# Tuning a minibinder against the dioxygenase ImqE

The starting design was a 93-residue minibinder set against the Fe2OG dioxygenase domain of ImqE, a 2-oxoglutarate-dependent dioxygenase from Aspergillus flavus.

Target sequence: DGSELRLLHYPEIPAAELRTGDTARIWPHTDFGLITLLFQDGVGGLEVEDPLQQGHYIEVAREQPYEMIVNVSATFERWMNGVIKAAVHRVNITPEGKHVEDAVVPERWSAAYFFKA

Starting binder: NRKKEILIEILRLLESKVARLGESDDSPPLRAYRSSLAEARRALESSSGDEAVRPLLEFFRRQQAISERARAASASGGAKFRIIFLMYFSDNQ

Here is the predicted structure of the unmutated complex.
Amino acid sequence: DGSELRLLHYPEIPAAELRTGDTARIWPHTDFGLITLLFQDGVGGLEVEDPLQQGHYIEVAREQPYEMIVNVSATFERWMNGVIKAAVHRVNITPEGKHVEDAVVPERWSAAYFFKA
Amino acid sequence: NRKKEILIEILRLLESKVARLGESDDSPPLRAYRSSLAEARRALESSSGDEAVRPLLEFFRRQQAISERARAASASGGAKFRIIFLMYFSDNQ
Repeated sequence: DGSELRLLHYPEIPAAELRTGDTARIWPHTDFGLITLLFQDGVGGLEVEDPLQQGHYIEVAREQPYEMIVNVSATFERWMNGVIKAAVHRVNITPEGKHVEDAVVPERWSAAYFFKA
Repeated sequence: NRKKEILIEILRLLESKVARLGESDDSPPLRAYRSSLAEARRALESSSGDEAVRPLLEFFRRQQAISERARAASASGGAKFRIIFLMYFSDNQ
């Protein structure tokens, strides 16, 4: 059993640096393993790709103090014969950082539990 | 087989996490998640052969609906928690 709990920290960064596209908090990906249990803070920026519009992302904002995100992996997708698809996701600039020229994107914390067989 | 056993373990993990969340919030959405997970696990335990995947598919389809109801309840400020499933179905139902 290779399950792992990880604490993830993204330091604050000027929004302008993220707007260039050369730097990202987390680039688009699907998870390894089987299932990830993710707990994020309230800063924002977690987005999931709309499966009907490639390249279009929808924010998964924390709206309650106790939120658990269940994220399926490519391996799990294969085990389900492709009927359930893993969602491509990323951590991107926050909504405020998109609009405010001099914005600073605050530091962000999350905890991820990676379940592996 | 081994895949079936691992899938049962995943459902038990989810049941455990939902139970922990319920220690501070035993709302209707949380109860719905818990009962649906238990139902799926029992169905999977009794399944055999090529039918092992079907109970899981039914569970995940149900969870999308539960999660959307929980999201709406959260927006009103009544619920203290929610579970969000980051996945989609190939035909989008």

Every structure and outcome here reflects a computed picture of the interface, not a laboratory measurement.

The binder's first helix lay across a hydrophobic target surface that included Leu37, Trp79 and Phe115, while its third helix covered target Phe76, Met80 and Ile84. A binder strand, Arg82 to Leu86, paired with the target backbone from Tyr66 to Val70, and the following loop ran along target Val83 to Lys85. Each step mutated the baseline, meaning the best binder so far, and was compared with it.

## The first helix and the loops flanking the strand

Mutating isoleucine 6 to arginine was predicted to strengthen binding greatly. In the first helix, the isoleucine had rested on target Trp79 and Ala117. Arginine kept Trp79, reached Phe115 and hydrogen-bonded to the backbone of target Lys116. Nearby, binder Arg2 bonded to the backbone of target Ala117, and binder Leu7 and Ile10 met target Phe76, although binder Ala79 lost its hydrogen bond to target Gln64. Arginine probably suited this spot because its hydrocarbon stem could lie against aromatic rings while its tip found a backbone oxygen. This design became the baseline.

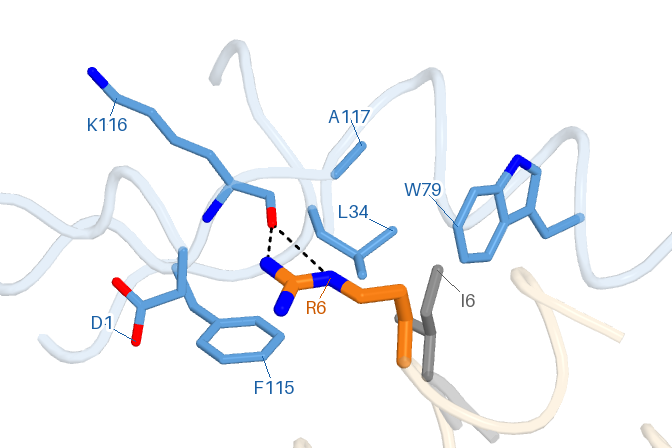
Isoleucine 6 (old side chain, gray) to arginine (new, orange), with target residues including Trp79, Phe115 and Lys116 in blue. These views use one predicted model apiece and draw its polar contacts as dashes; the text counts only contacts that most of the models share.

Changing phenylalanine 81 to isoleucine was predicted to be harmful. Both side chains, in the loop before the strand, only grazed target Gln64 and Tyr66, so the contacts did not explain the difference. Phenylalanine stayed.

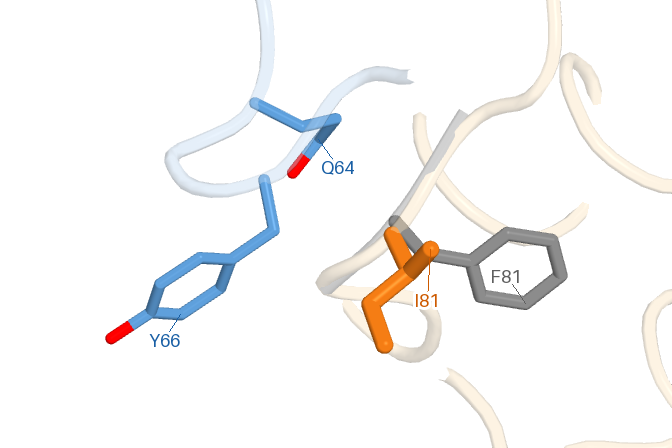
Phenylalanine 81 to isoleucine, beside target Gln64 and Tyr66.

For lysine 3 to phenylalanine, the prediction was strongly deleterious. The lysine had leaned from the first helix onto target Trp79, and the ring added target Leu34 and Phe76. However, binder Arg6 came away from target Trp79 and Phe115, and binder Leu7 from target Met80. The bulky ring may have gained its contacts by displacing its neighbors, and it was not kept.

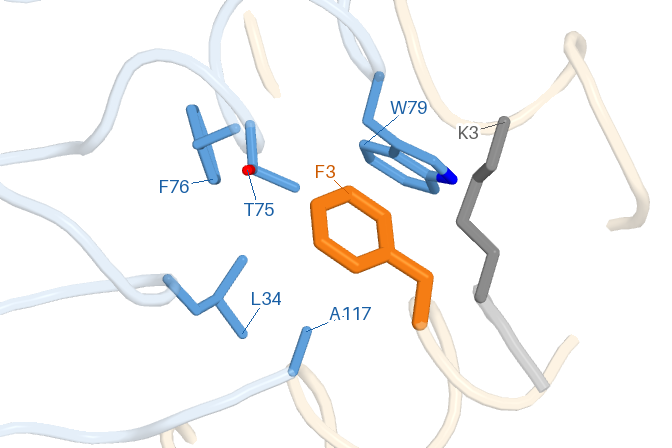
Lysine 3 to phenylalanine, near target Leu34, Phe76 and Trp79.

Replacing serine 90 with tyrosine, in the loop after the strand, was predicted to weaken binding. The backbone hydrogen bond to target Val83 and the contact with target Lys85 survived, but packing against Val83 did not. Farther off, the salt bridge between binder Arg71 and target Glu63 opened. A small side chain perhaps let this loop lie closer, and serine was retained.

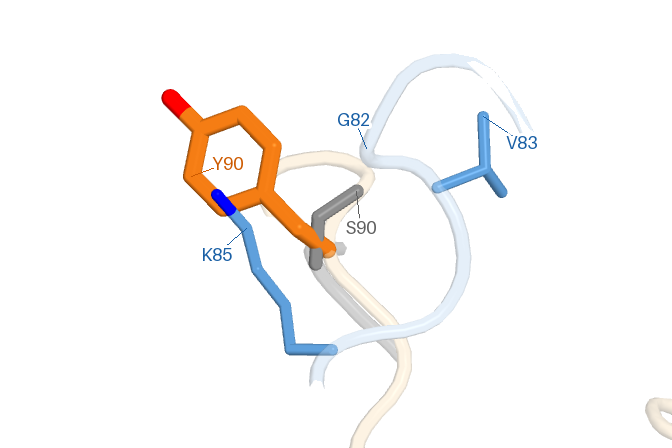
Serine 90 to tyrosine, alongside target Gly82, Val83 and Lys85.

## The hydrophobic surface around target Val70, Phe76 and Ile84

Leucine 56 to glycine was predicted to be very harmful. From the third helix, leucine had covered target Phe76 and Met80, whereas glycine hardly reached Met80, and binder Val53 lost hold of that methionine too. Glycine likely left a hydrophobic gap and may also have loosened the helix. The baseline stood.

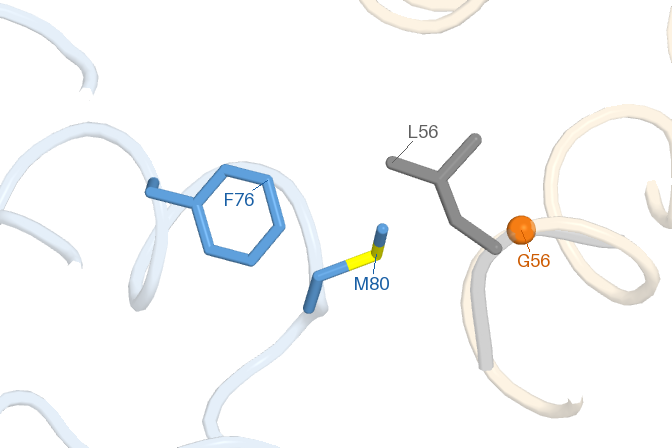
Leucine 56 to glycine, facing target Phe76 and Met80.

A large drop in predicted binding followed the mutation of phenylalanine 85 to glycine. The ring had sat against target Val70, but the variant could not be placed reliably, leaving its contacts unknown. Glycine removes the side chain and is a poor strand former, and either effect could have undermined the strand pairing. The mutation was dropped.

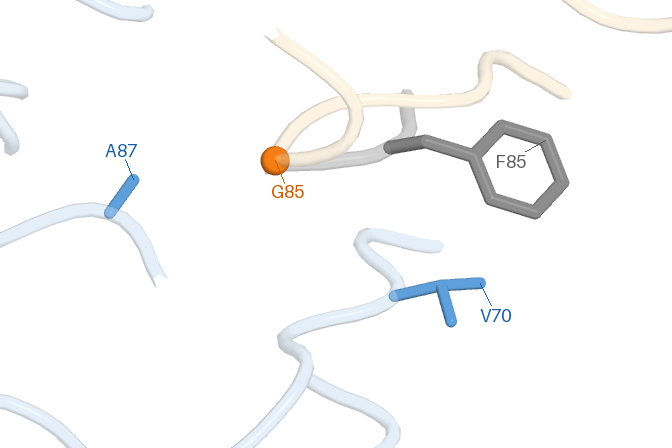
Phenylalanine 85 to glycine, with the variant overlaid on the earlier pose near target Val70 and Ala87.

Phenylalanine 89 to methionine was predicted to weaken binding sharply and was discarded. Either residue, in the loop after the strand, touched target Ile84, although the variant lost the distant Arg2 hydrogen bond and Arg71 salt bridge made by the binder. The local contacts did not account for so large an effect. Possibly a rigid ring braced the loop better than a flexible chain.

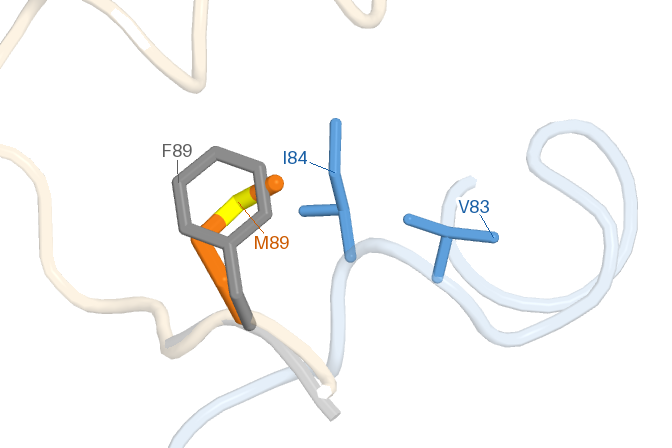
Phenylalanine 89 to methionine, next to target Val83 and Ile84.

The step from phenylalanine 60 to valine was predicted to be highly deleterious. This third-helix ring had spanned target Phe76 and Ile84, and without it no dependable arrangement of the complex emerged. Valine was probably too short to bridge them, and its branched shape is less at home in a helix. Phenylalanine remained.

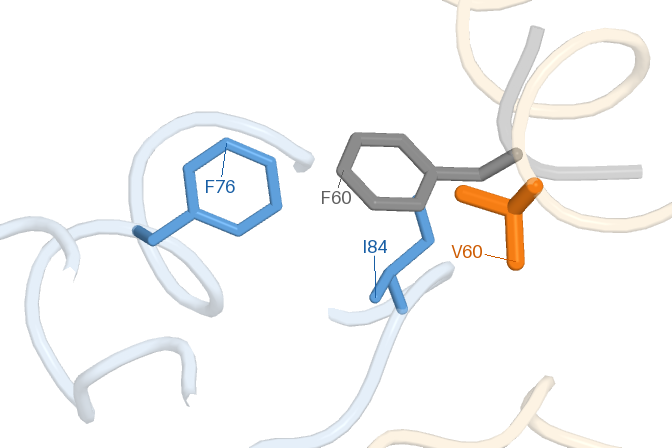
Phenylalanine 60 to valine, with target Phe76 and Ile84.

## The rim around target Trp79

Turning arginine 6 to methionine was predicted to be harmful. Methionine held on to target Trp79 and Phe115 and added Leu34 and Ala117, but it gave up the hydrogen bond to target Lys116, and binder Arg2 lost its bond as well. Together with the original isoleucine, this suggested that nonpolar packing alone could not replace a polar tip at this position. Arginine was carried forward.

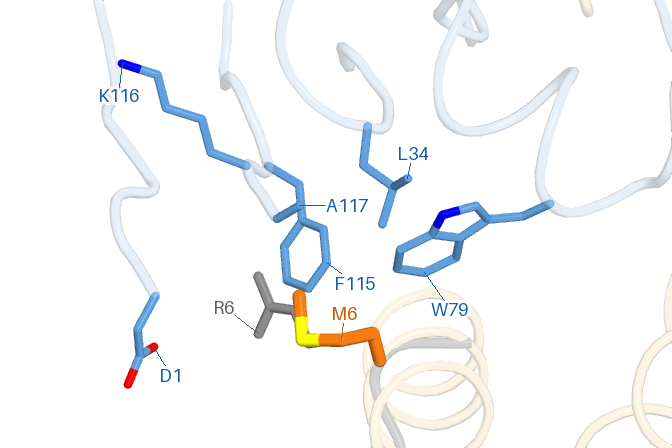
Arginine 6 to methionine, among target Leu34, Trp79, Phe115, Lys116 and Ala117.

With alanine 52 mutated to leucine, binding was predicted to weaken. The third-helix alanine had made no consistent contact, and leucine merely brushed target Trp79 and Met80. Some packing appeared elsewhere, but binder Arg6 left target Trp79, binder Leu7 left target Met80, and binder Arg2 lost its hydrogen bond. As at position 3, added bulk seemed to disturb the first helix, so the baseline kept alanine.

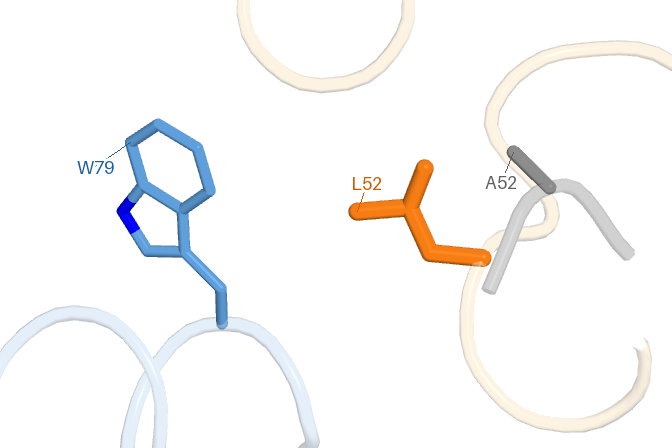
Alanine 52 to leucine, near target Trp79.

## Polar contacts along the strand and its following loop

Tyrosine 88 to glutamate was predicted to be deleterious and was set aside. Both loop residues lay against target Pro51 and Lys85 and shared a backbone hydrogen bond with the lysine, but the new negative charge formed no salt bridge with it. Binder Leu86 gained a backbone bond to target Val72, while binder Arg71 lost its salt bridge. The broad tyrosine ring may simply have covered the proline and the lysine stem better.

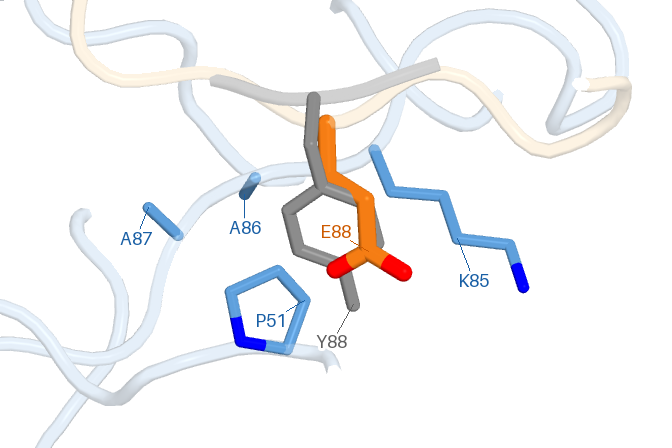
Tyrosine 88 to glutamate, beside target Pro51 and Lys85.

Mutating arginine 82 to isoleucine was predicted to weaken binding severely. At the start of the strand, arginine had formed salt bridges with target Glu63 and Glu67 and a hydrogen bond to the backbone of target Ala61. Isoleucine preserved the backbone pairing with target Tyr66 and Met68 but lost those side-chain bonds. Binder Arg71 picked up target Glu67, apparently without making up the loss. This acidic patch seemed to call for a positive charge at position 82, and arginine stayed.

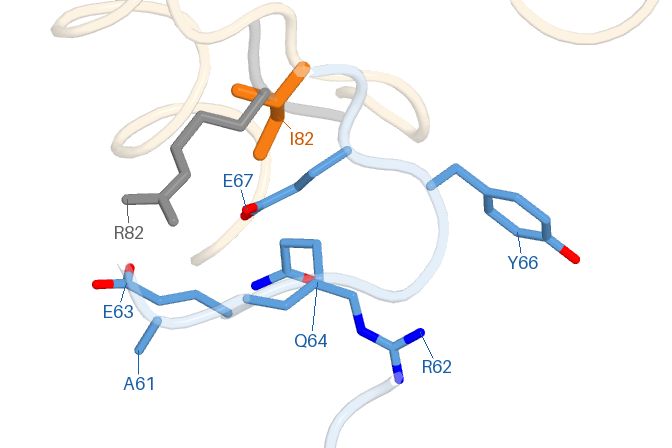
Arginine 82 to isoleucine, with target Ala61, Glu63 and Glu67.

## The first helix near target Leu37, and the binder's tail

Lysine 17 to glutamine was predicted to be helpful. Both side chains lay on target Leu37 and Met68, and the binder's Arg71 salt bridge was lost, so no new contact explained the gain. A neutral amide may have been less costly than a charge beside these nonpolar residues. The step also showed that losing that salt bridge did not by itself signal a poorer design. Gln17 joined Arg6 in the baseline.

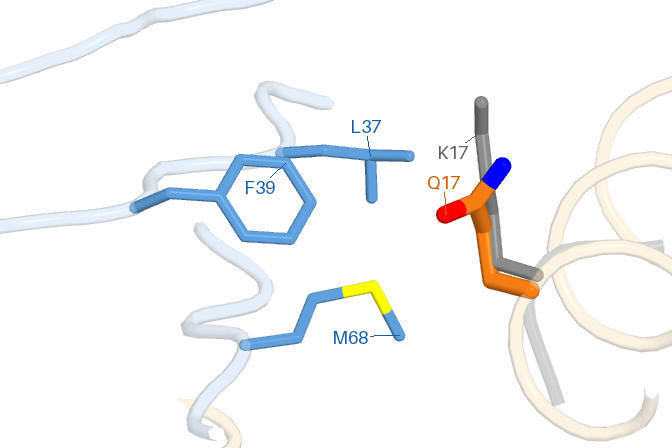
Lysine 17 to glutamine, against target Leu37, Phe39 and Met68.

Shortening glutamine 93 to asparagine was predicted to be neutral. Neither residue, at the binder's C terminus, engaged the target consistently, and a lost contact between binder Leu14 and target Val70 had no evident cost. The baseline kept glutamine.

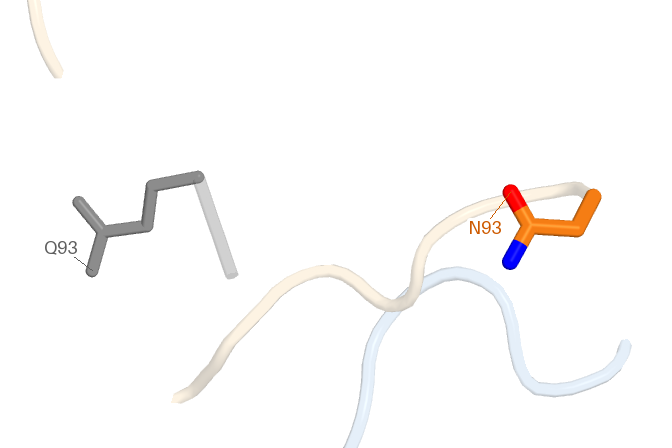
Glutamine 93 to asparagine, with the old binder overlaid on the new pose and no target residue near enough to draw.

## The patch from target Val72 to Met80

Changing methionine 87 to leucine was predicted to be harmful. Just past the strand, both residues touched target Val72 and Ile84, but in the variant binder Leu56 slipped off target Met80. The branched leucine may have fitted less easily and shifted the neighboring packing. Methionine was retained.

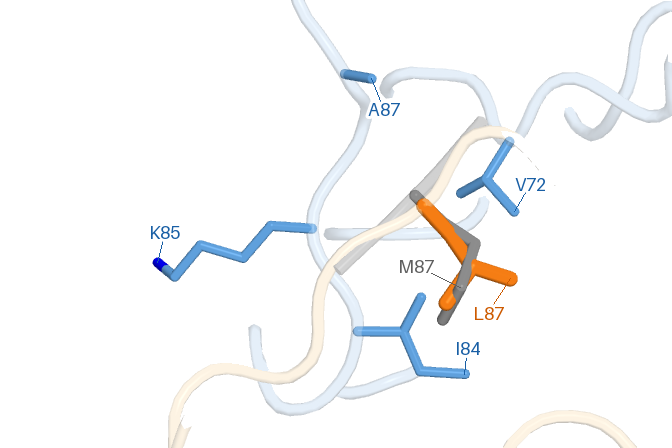
Methionine 87 to leucine, by target Val72 and Ile84.

Changing leucine 56 to methionine was predicted to be beneficial. Methionine covered target Phe76 and Met80, as leucine had. Elsewhere, binder Arg71 regained target Glu63, and binder Lys80 lost a backbone bond to target Tyr66. Taken with the glycine result, this suggested a site that needed hydrophobic filling, which a longer, more pliable chain perhaps supplied more snugly. The mutation was kept.

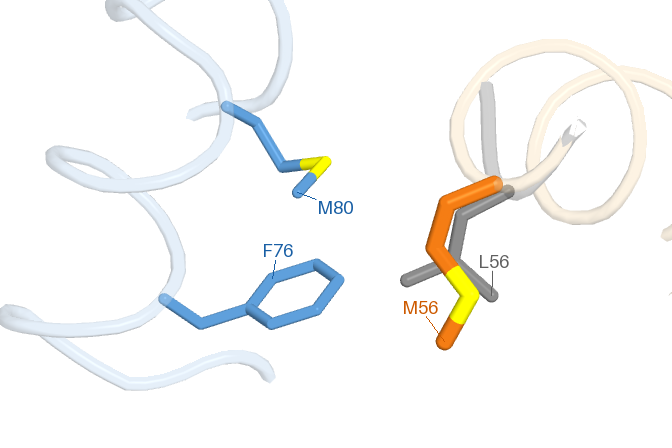
Leucine 56 to methionine, facing target Phe76 and Met80.

## The whole interface

The best design combined isoleucine 6 to arginine, lysine 17 to glutamine and leucine 56 to methionine. It was predicted to bind far better than the starting design, with a confidently modelled interface in which binder Arg6 also formed a salt bridge with target Asp1.

Final binder: NRKKERLIEILRLLESQVARLGESDDSPPLRAYRSSLAEARRALESSSGDEAVRPMLEFFRRQQAISERARAASASGGAKFRIIFLMYFSDNQ

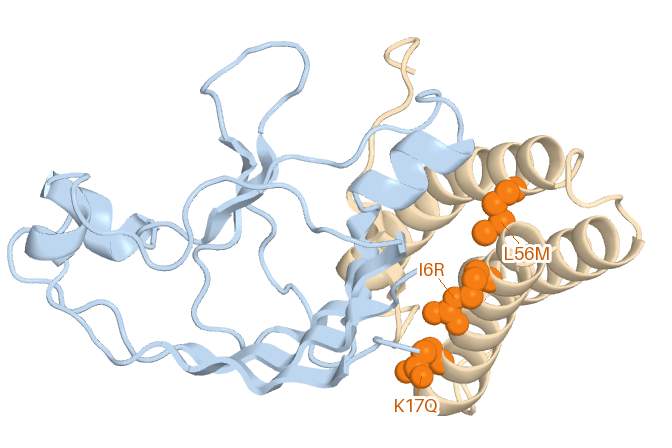
The final complex, with the target pale blue, the binder pale orange and the side chains that differ from the start as orange spheres.

Against this target, the predictions favored a paired strand supported by hydrophobic packing. On the binder, that meant aromatic rings at 60, 85 and 89, where replacement was especially costly, rings also at 81 and 88, and methionines at 56 and 87. They favored arginine at 6, beside the target's aromatic rings and Lys116 backbone, and at 82, facing target Glu63 and Glu67. Neutral glutamine was preferred to lysine at 17, while position 93 appeared indifferent to the small change tried. The predictions argued against glycine at packed positions, nonpolar replacements for either arginine, and extra bulk at 3, 52 or 90, even when it brought new contacts.